User: A phenylalanine in a surface loop stands out at this site on a ThuA-like domain-containing protein from Methanomicrobiales. How does the starting minibinder meet it?

Target: MSTPRAGLLWDQPQVLSRFIEDCGVNCELVTPQLVATPFFRGSFSTLVVPTGFGNREYSHLLPALRASSGRIRRFVEGGGSLIVFGAAADRPDAYDWLPFQLTYHHQYGEQSVTFNDAGHWSTLFEGYDHDHLECDGWFPTYEGMVIASAHGNAVMVEATISRGTVLVTTIHEYPSRDILATFCSGEATIF

Starting binder: MTLKELFEEFFELFEELVKKYGFDDEDIRNFIIFFKDFFKNMKDEKEKISVLLQLRERFKEYLKQ

Here is the predicted structure of the unmutated complex.
């Protein structure tokens, strides 16, 4: 089987790019101007939206995500996987480009996080001390299944959209390597 | 080549791609809105030139396909 390919949506290469490759997943950078381009074609099992995407001091990505929300929806509906981290900005609507309702409350801090065993991806952060996880906030409103919470607030949500999967989390940690590799191991889908 | 000349060339290539592939009006509009705002907020002229040159080469490749 060919090595899985992930699209990292970001302005330039970053540490997460190397982390993804260390998990055994080919990582291709897709810059905001390419994300927004209707002519761009990439074959990926997974798209990754890193922590900080909602903060204009860090990235131009959020406007590009909004401009291409239809293509992102089609990617996931076609069987692609999408993982989205914390926007890390005071922007309650930072996730309005997703194919389901999700609002955001930005508040960085360490939290004691409880995981829901019913979630298919509830082990994404196995190996961590769950009483001391950094989070960028929580989701006051959402659709899908809450698979992690802190003080009764959703910090991780799992949604199935047609044939694809979306994970959204404010947990500001790198996922467990084997679990991320498995998440990225699906069939390639055109973005 | 001046920044103005690069933008003019880029939009000529963009028009050729739209004619060739026939994308939805909404996707085209959303890209143009993003593109103008992206470059408006970028103050470094050398960075603008670098990004435009990279996009130009990618667009030329798409025209060949």

Model: That residue is the target's Phe39, and the binder surrounds it with Phe14, Leu17, Phe23, Phe59 and Tyr62. The binder's second helix lies against target residues including Gln33, Ala36 and Ala67, while its third reaches Leu34 and Phe40. All structures and binding effects here come from computation, not measurement.

User: Does the V18I mutant show enhanced predicted affinity over the starting design?

Model: No, comparable. In the binder's first helix, Val18 only grazes the target's Phe39, and the longer isoleucine does no more. Two contacts elsewhere, with target Thr37 and Phe40, drop away. The starting design remains the current lead.

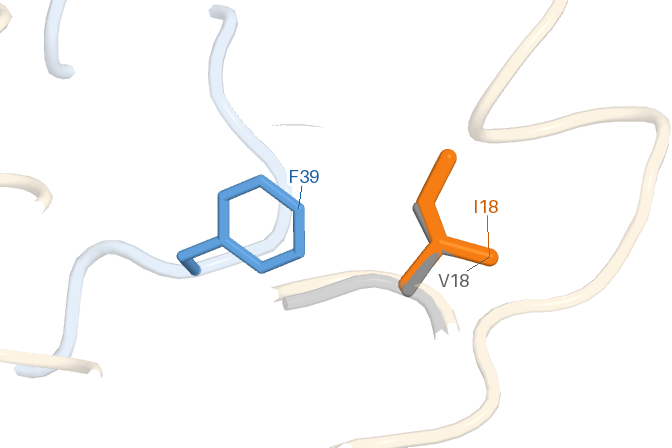
V18I beside the target's Phe39, with the old side chain gray, the new one orange and target residues blue. Here and below, any dashes link polar atoms that lie close in one sampled model; only those that persist from model to model count as bonds in the text.

User: What's the verdict on L17Q/F23L/Q54E/R58Y?

Model: Favourable: predicted binding improves, and this becomes the current lead. The binder's Gln17 and Leu23 keep their predecessors' contacts around the target's Phe39. In the third helix, Gln54 has no steady partner, whereas Glu54 hydrogen-bonds to target Gln33. Tyr58 rests on target Leu34 and Phe40, as arginine does. The new hydrogen bond plausibly helps, but the four substitutions share the credit.

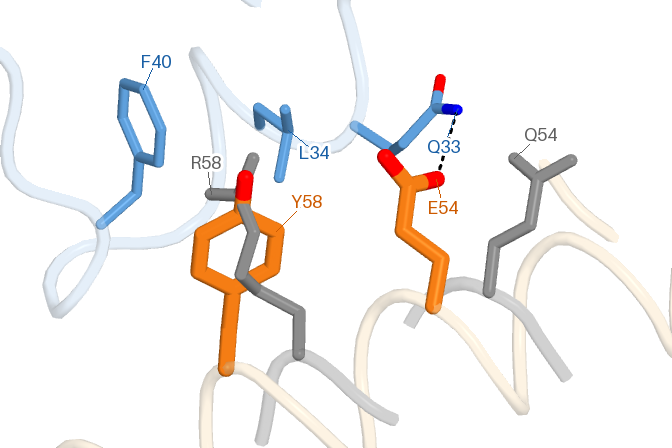
R58Y and Q54E with the target's Gln33, Leu34 and Phe40.

User: Would swapping the current lead for Y58P/Y62N improve our hit?

Model: No, it's a predicted setback, so both tyrosines stay. Proline loses most of Tyr58's contact with the target's Leu34 and Phe40, and may strain the third helix. Asn62 trades ring packing against target Phe39 for a hydrogen bond to its backbone. Lost nonpolar contact is a likely cost, though either substitution could be responsible.

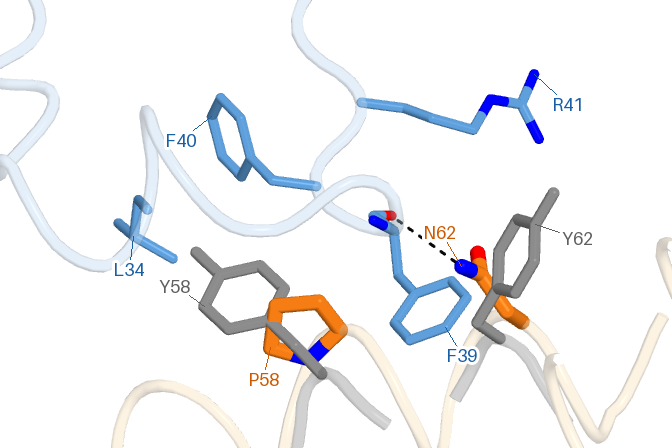
Y58P and Y62N near the target's Leu34, Phe39, Phe40 and Arg41.

User: If Q17A/L23G were adopted, would it be worth keeping?

Model: Yes, modelled binding improves, making this the current lead. Ala17 still touches the target's Phe39, while Gly23 gives up leucine's contacts with Pro38 and Phe39. The binder's Asp27 and Phe31 gain contacts with target Arg71 and Ala36, but its Phe35 and Phe38 lose some. Glycine may let the loop settle differently; the contacts alone don't explain the gain.

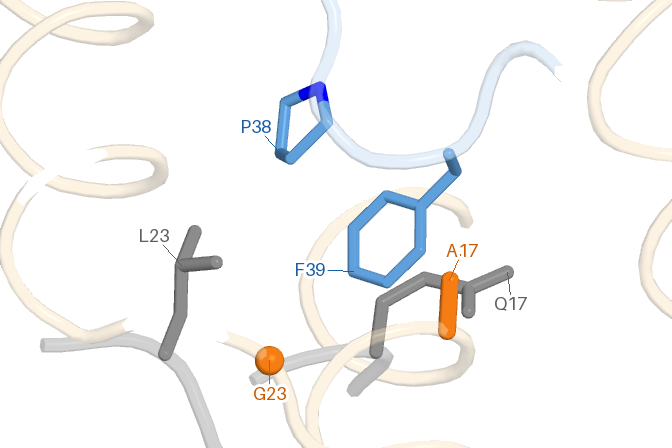
Q17A and L23G beside the target's Pro38 and Phe39.

User: Does F34Q/Y62V enhance affinity over the current lead?

Model: No, predicted affinity is greatly diminished, and the pair is dropped. The binder's Phe34, in the second helix, sits among the target's Pro32, Gln33, Ala36, Pro63, Ala64 and Ala67, while Tyr62 lies against Phe39 and Arg41. The mutant has no reliably modelled position on the target. Polar glutamine seems a poor match for that largely nonpolar pocket, but valine also removes a ring.

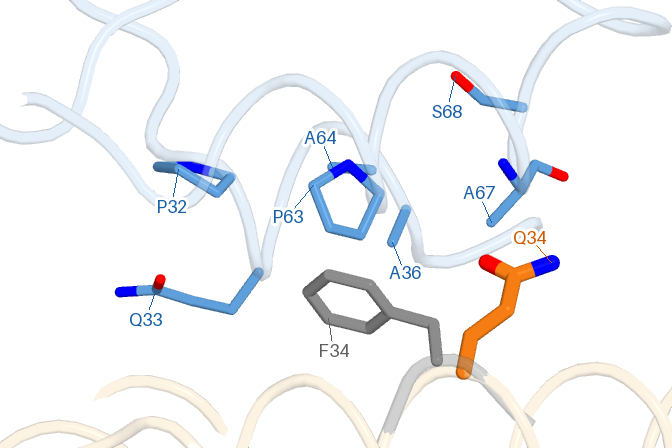
F34Q, laid onto the earlier design's pose, among target residues including Pro32, Ala36, Pro63 and Ala67.

User: What's the verdict on F34M?

Model: Strongly unfavourable, with much weaker predicted binding, so Phe34 stays. Again no dependable bound arrangement emerges, this time from a single substitution. Methionine is hydrophobic but flexible, which suggests that the pocket's prolines and alanines need the broad, rigid face of a ring.

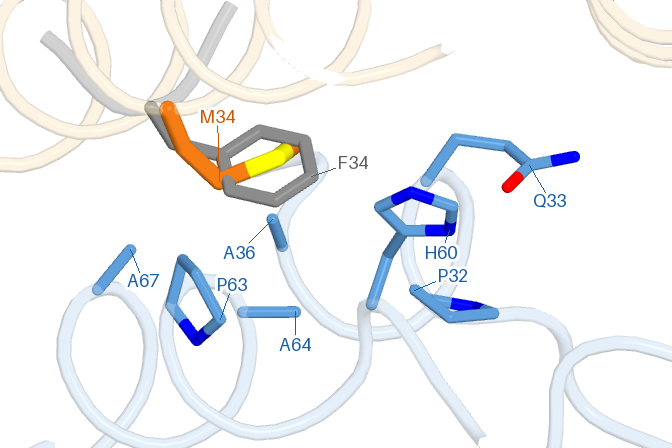
F34M among target residues including Pro32, Gln33, Ala36 and Pro63.

User: Would N30E/F34Y improve on the current lead?

Model: No, it's a large predicted setback and isn't kept. Like asparagine, the binder's Glu30 touches target Ala67. Tyr34 retains most of the pocket contacts and hydrogen-bonds to the backbone of target Gln33, but loses Pro32. The hydroxyl may displace the ring, and the new charge beside an alanine may also cost something.

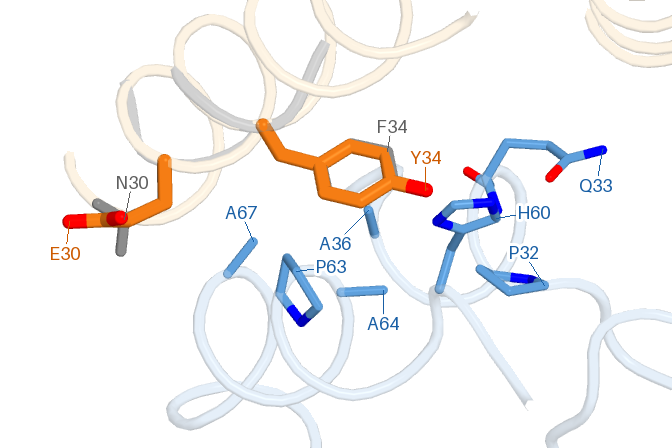
F34Y and N30E near the target's Pro32, Gln33, Pro63 and Ala67.

User: Would F38Y/Y62F be worth keeping?

Model: Not especially; computed binding barely changes, and the current lead stands. The binder's Phe38 contacts target His60, and tyrosine adds packing and a hydrogen bond to Gln33. Phe62 holds on to target Phe39 but loses Arg41, and the binder's Asp27 leaves Arg71. These gains and losses may cancel.

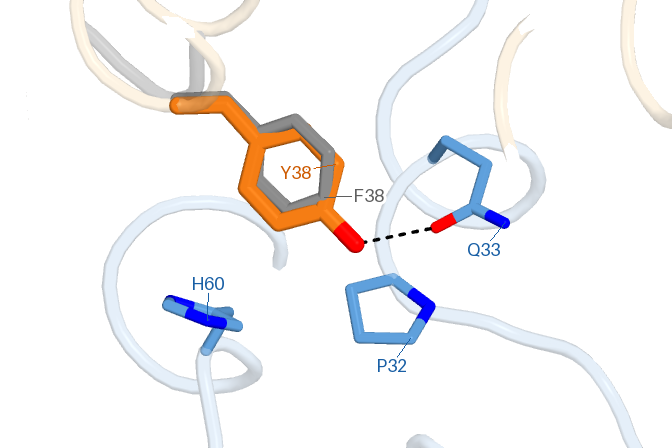
F38Y with the target's Pro32, Gln33 and His60.

User: Does N30I/F31L show enhanced affinity?

Model: No, it's expected to be sharply diminished, so neither substitution is retained. Ile30 loses asparagine's contact with target Ala67. Phe31 spans target Ala36, Thr37 and Pro38, whereas leucine reaches only Pro38. The binder's Phe14 and Val18 also leave Phe39 as its Tyr21 moves in. Weakening this stretch of the second helix appears to shift the interface, though the two effects can't be separated.

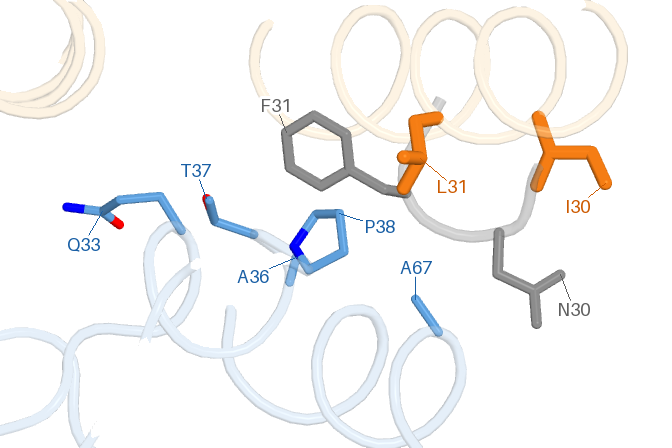
F31L and N30I near the target's Ala36, Thr37, Pro38 and Ala67.

User: What's the verdict on F34Y alone?

Model: Unfavourable, with weaker predicted binding, so phenylalanine remains. Tyrosine again loses target Pro32 while keeping the other pocket contacts, now without the backbone hydrogen bond. The pocket seems to accommodate a hydroxyl poorly. The decline is smaller than with N30E/F34Y, suggesting that Glu30 adds to the penalty in that pair.

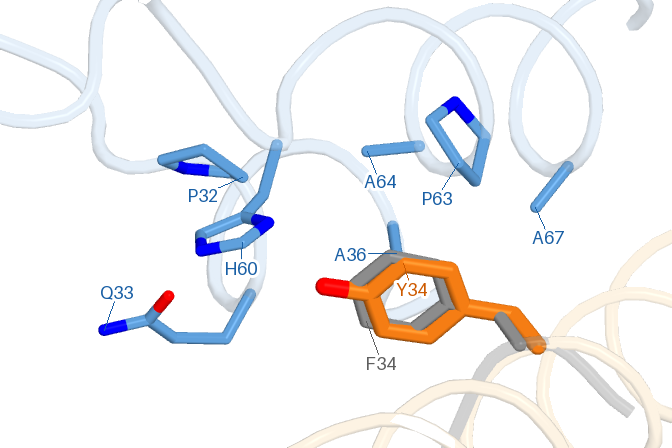
F34Y among target residues including Pro32, Gln33, Ala36 and Pro63.

User: Would switching to F38M improve our hit?

Model: Yes, it's a predicted improvement and becomes the current lead. Methionine keeps phenylalanine's contact with target His60, and the binder's Met42 now reaches His60 too. A slimmer side chain may leave room for that neighbour. The same exchange is costly at binder position 34, so its value depends on the surroundings.

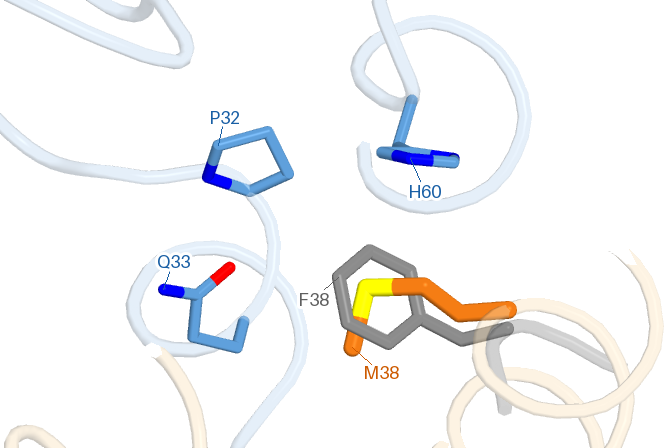
F38M beside the target's Pro32, Gln33 and His60.

User: If E15G/I33K were adopted, would it be worth keeping?

Model: Not especially; modelled binding is about the same, and the pair is set aside. Binder positions 15 and 33, in the first and second helices, make no consistent target contact before or after, which probably explains why.

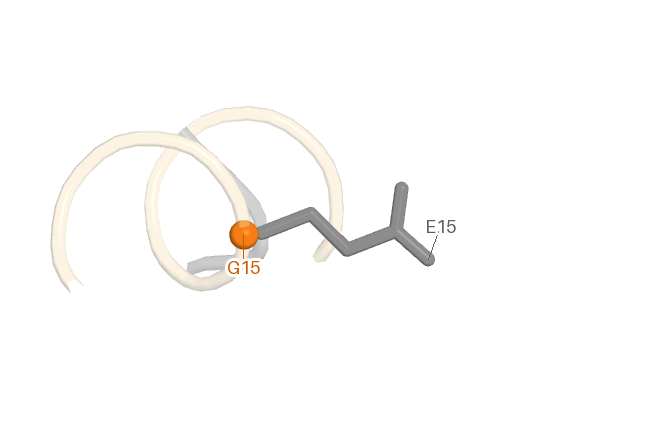
E15G, with no target residue close enough to be drawn.

User: Does V18I/Y21A/Y58E enhance affinity over the current lead?

Model: No, predicted affinity falls steeply, and the current lead stays. In that design, the binder's Val18 rests on target Phe39 and Tyr21 brushes it. Tyr58 covers target Leu34 and Phe40 and hydrogen-bonds to the backbone of Phe39 and Arg41. The mutant can't be placed with confidence. All three substitutions border Phe39, so together they may undo its enclosure.

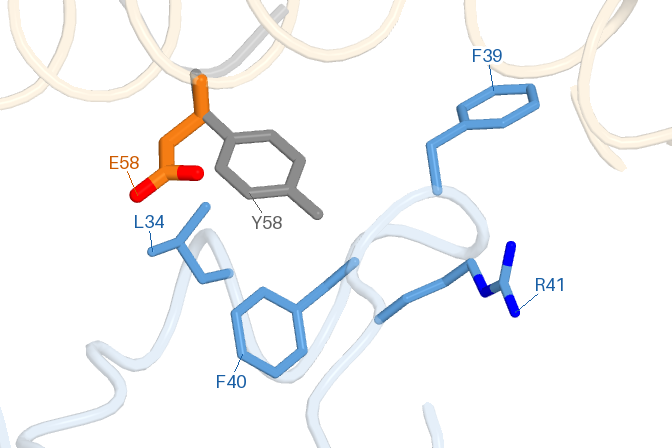
Y58E, laid onto the earlier design's pose, near the target's Leu34, Phe39, Phe40 and Arg41.

User: What's the verdict on E15G/M38H/Y58E?

Model: Favourable: computed binding improves, giving a new current lead. Gly15 stays clear of the target. His38 keeps the His60 contact and adds a hydrogen bond to target Gln33, though the binder's Met42 loses His60. Glu58 gives up tyrosine's backbone hydrogen bonds but still lies against target Leu34 and Phe40. The binder's Tyr21 now packs against Pro38 and Phe39, and its Ile28 against Phe39.

No single substitution can be credited. Glu58 is evidently tolerated here, however, and V18I is neutral in the starting design, which casts suspicion on Y21A, or the combination, in the previous mutant.

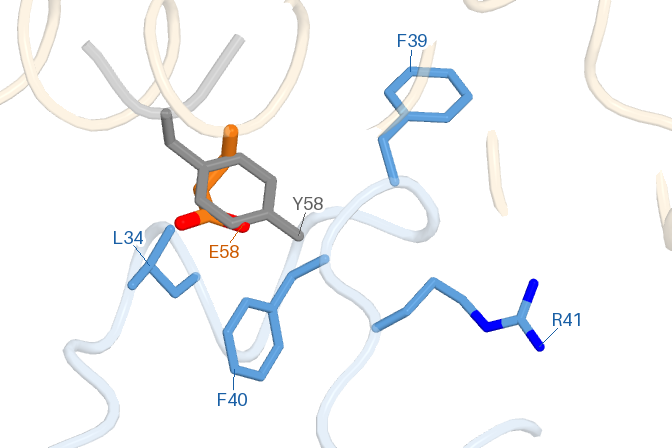
Y58E with the target's Leu34, Phe39, Phe40 and Arg41.

User: Would swapping in Q65E improve our hit?

Model: No, it's predicted to be a lateral change, so Gln65 stays. This terminal binder residue only skims the target's Arg41, while glutamate forms a salt bridge with it. At a probably mobile, solvent-exposed chain end, such a pairing may add little.

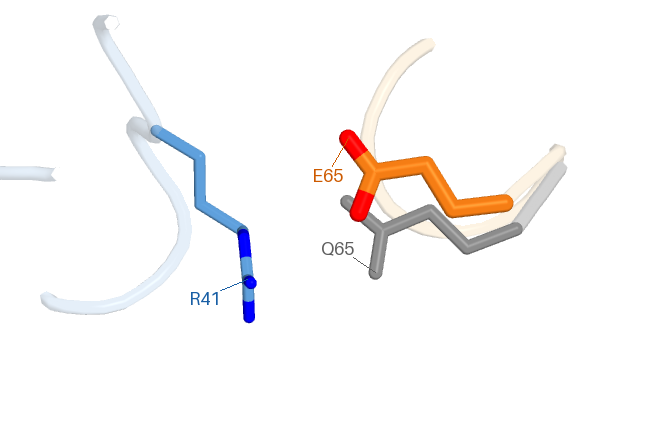
Q65E beside the target's Arg41.

User: Which design comes out best, and what does this target want?

Model: The best carries E15G/L17A/F23G/F38H/Q54E/R58E relative to the start. It is predicted to bind far better, with a confidently modelled interface.

Final binder: MTLKELFEEFFELFGEAVKKYGGDDEDIRNFIIFFKDHFKNMKDEKEKISVLLELREEFKEYLKQ

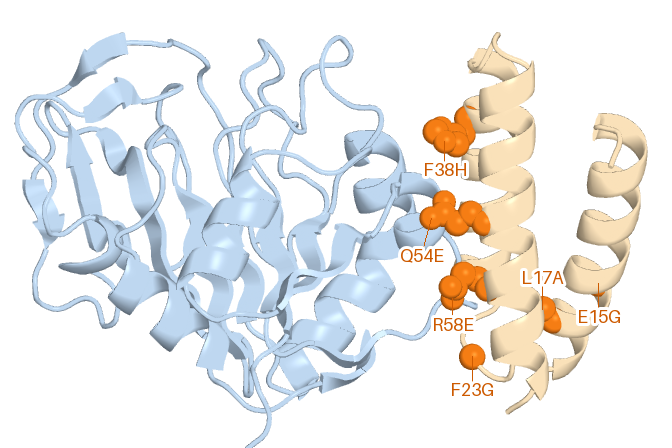
The whole final complex, with the target pale blue, the binder pale orange and side chains that differ from the start as orange spheres.

The predictions most clearly favor phenylalanine at binder position 34, filling the pocket formed by the target's Pro32, Gln33, Ala36, Pro63 and Ala64. They also favor keeping binder Asn30 and Phe31, against target Ala67 and the stretch from Ala36 to Pro38. The target's Phe39 suits a nonpolar surround, supplied by binder Phe14, Ala17, Tyr21, Ile28, Phe59 and Tyr62, while positions 17 and 23 can be small.

Polar partners fit around the target's Gln33, where binder Glu54 and His38 form hydrogen bonds, although each arrives with other substitutions. Position 38 also does well with methionine against target His60, and position 58 accepts tyrosine or glutamate over target Leu34 and Phe40.

The predictions argue against methionine or tyrosine at binder position 34, and against the combinations that put glutamine there, shrink Phe31 or Tyr21, or place proline in the third helix. An extra hydrogen bond or salt bridge is no assurance of better predicted binding, especially when it costs packing.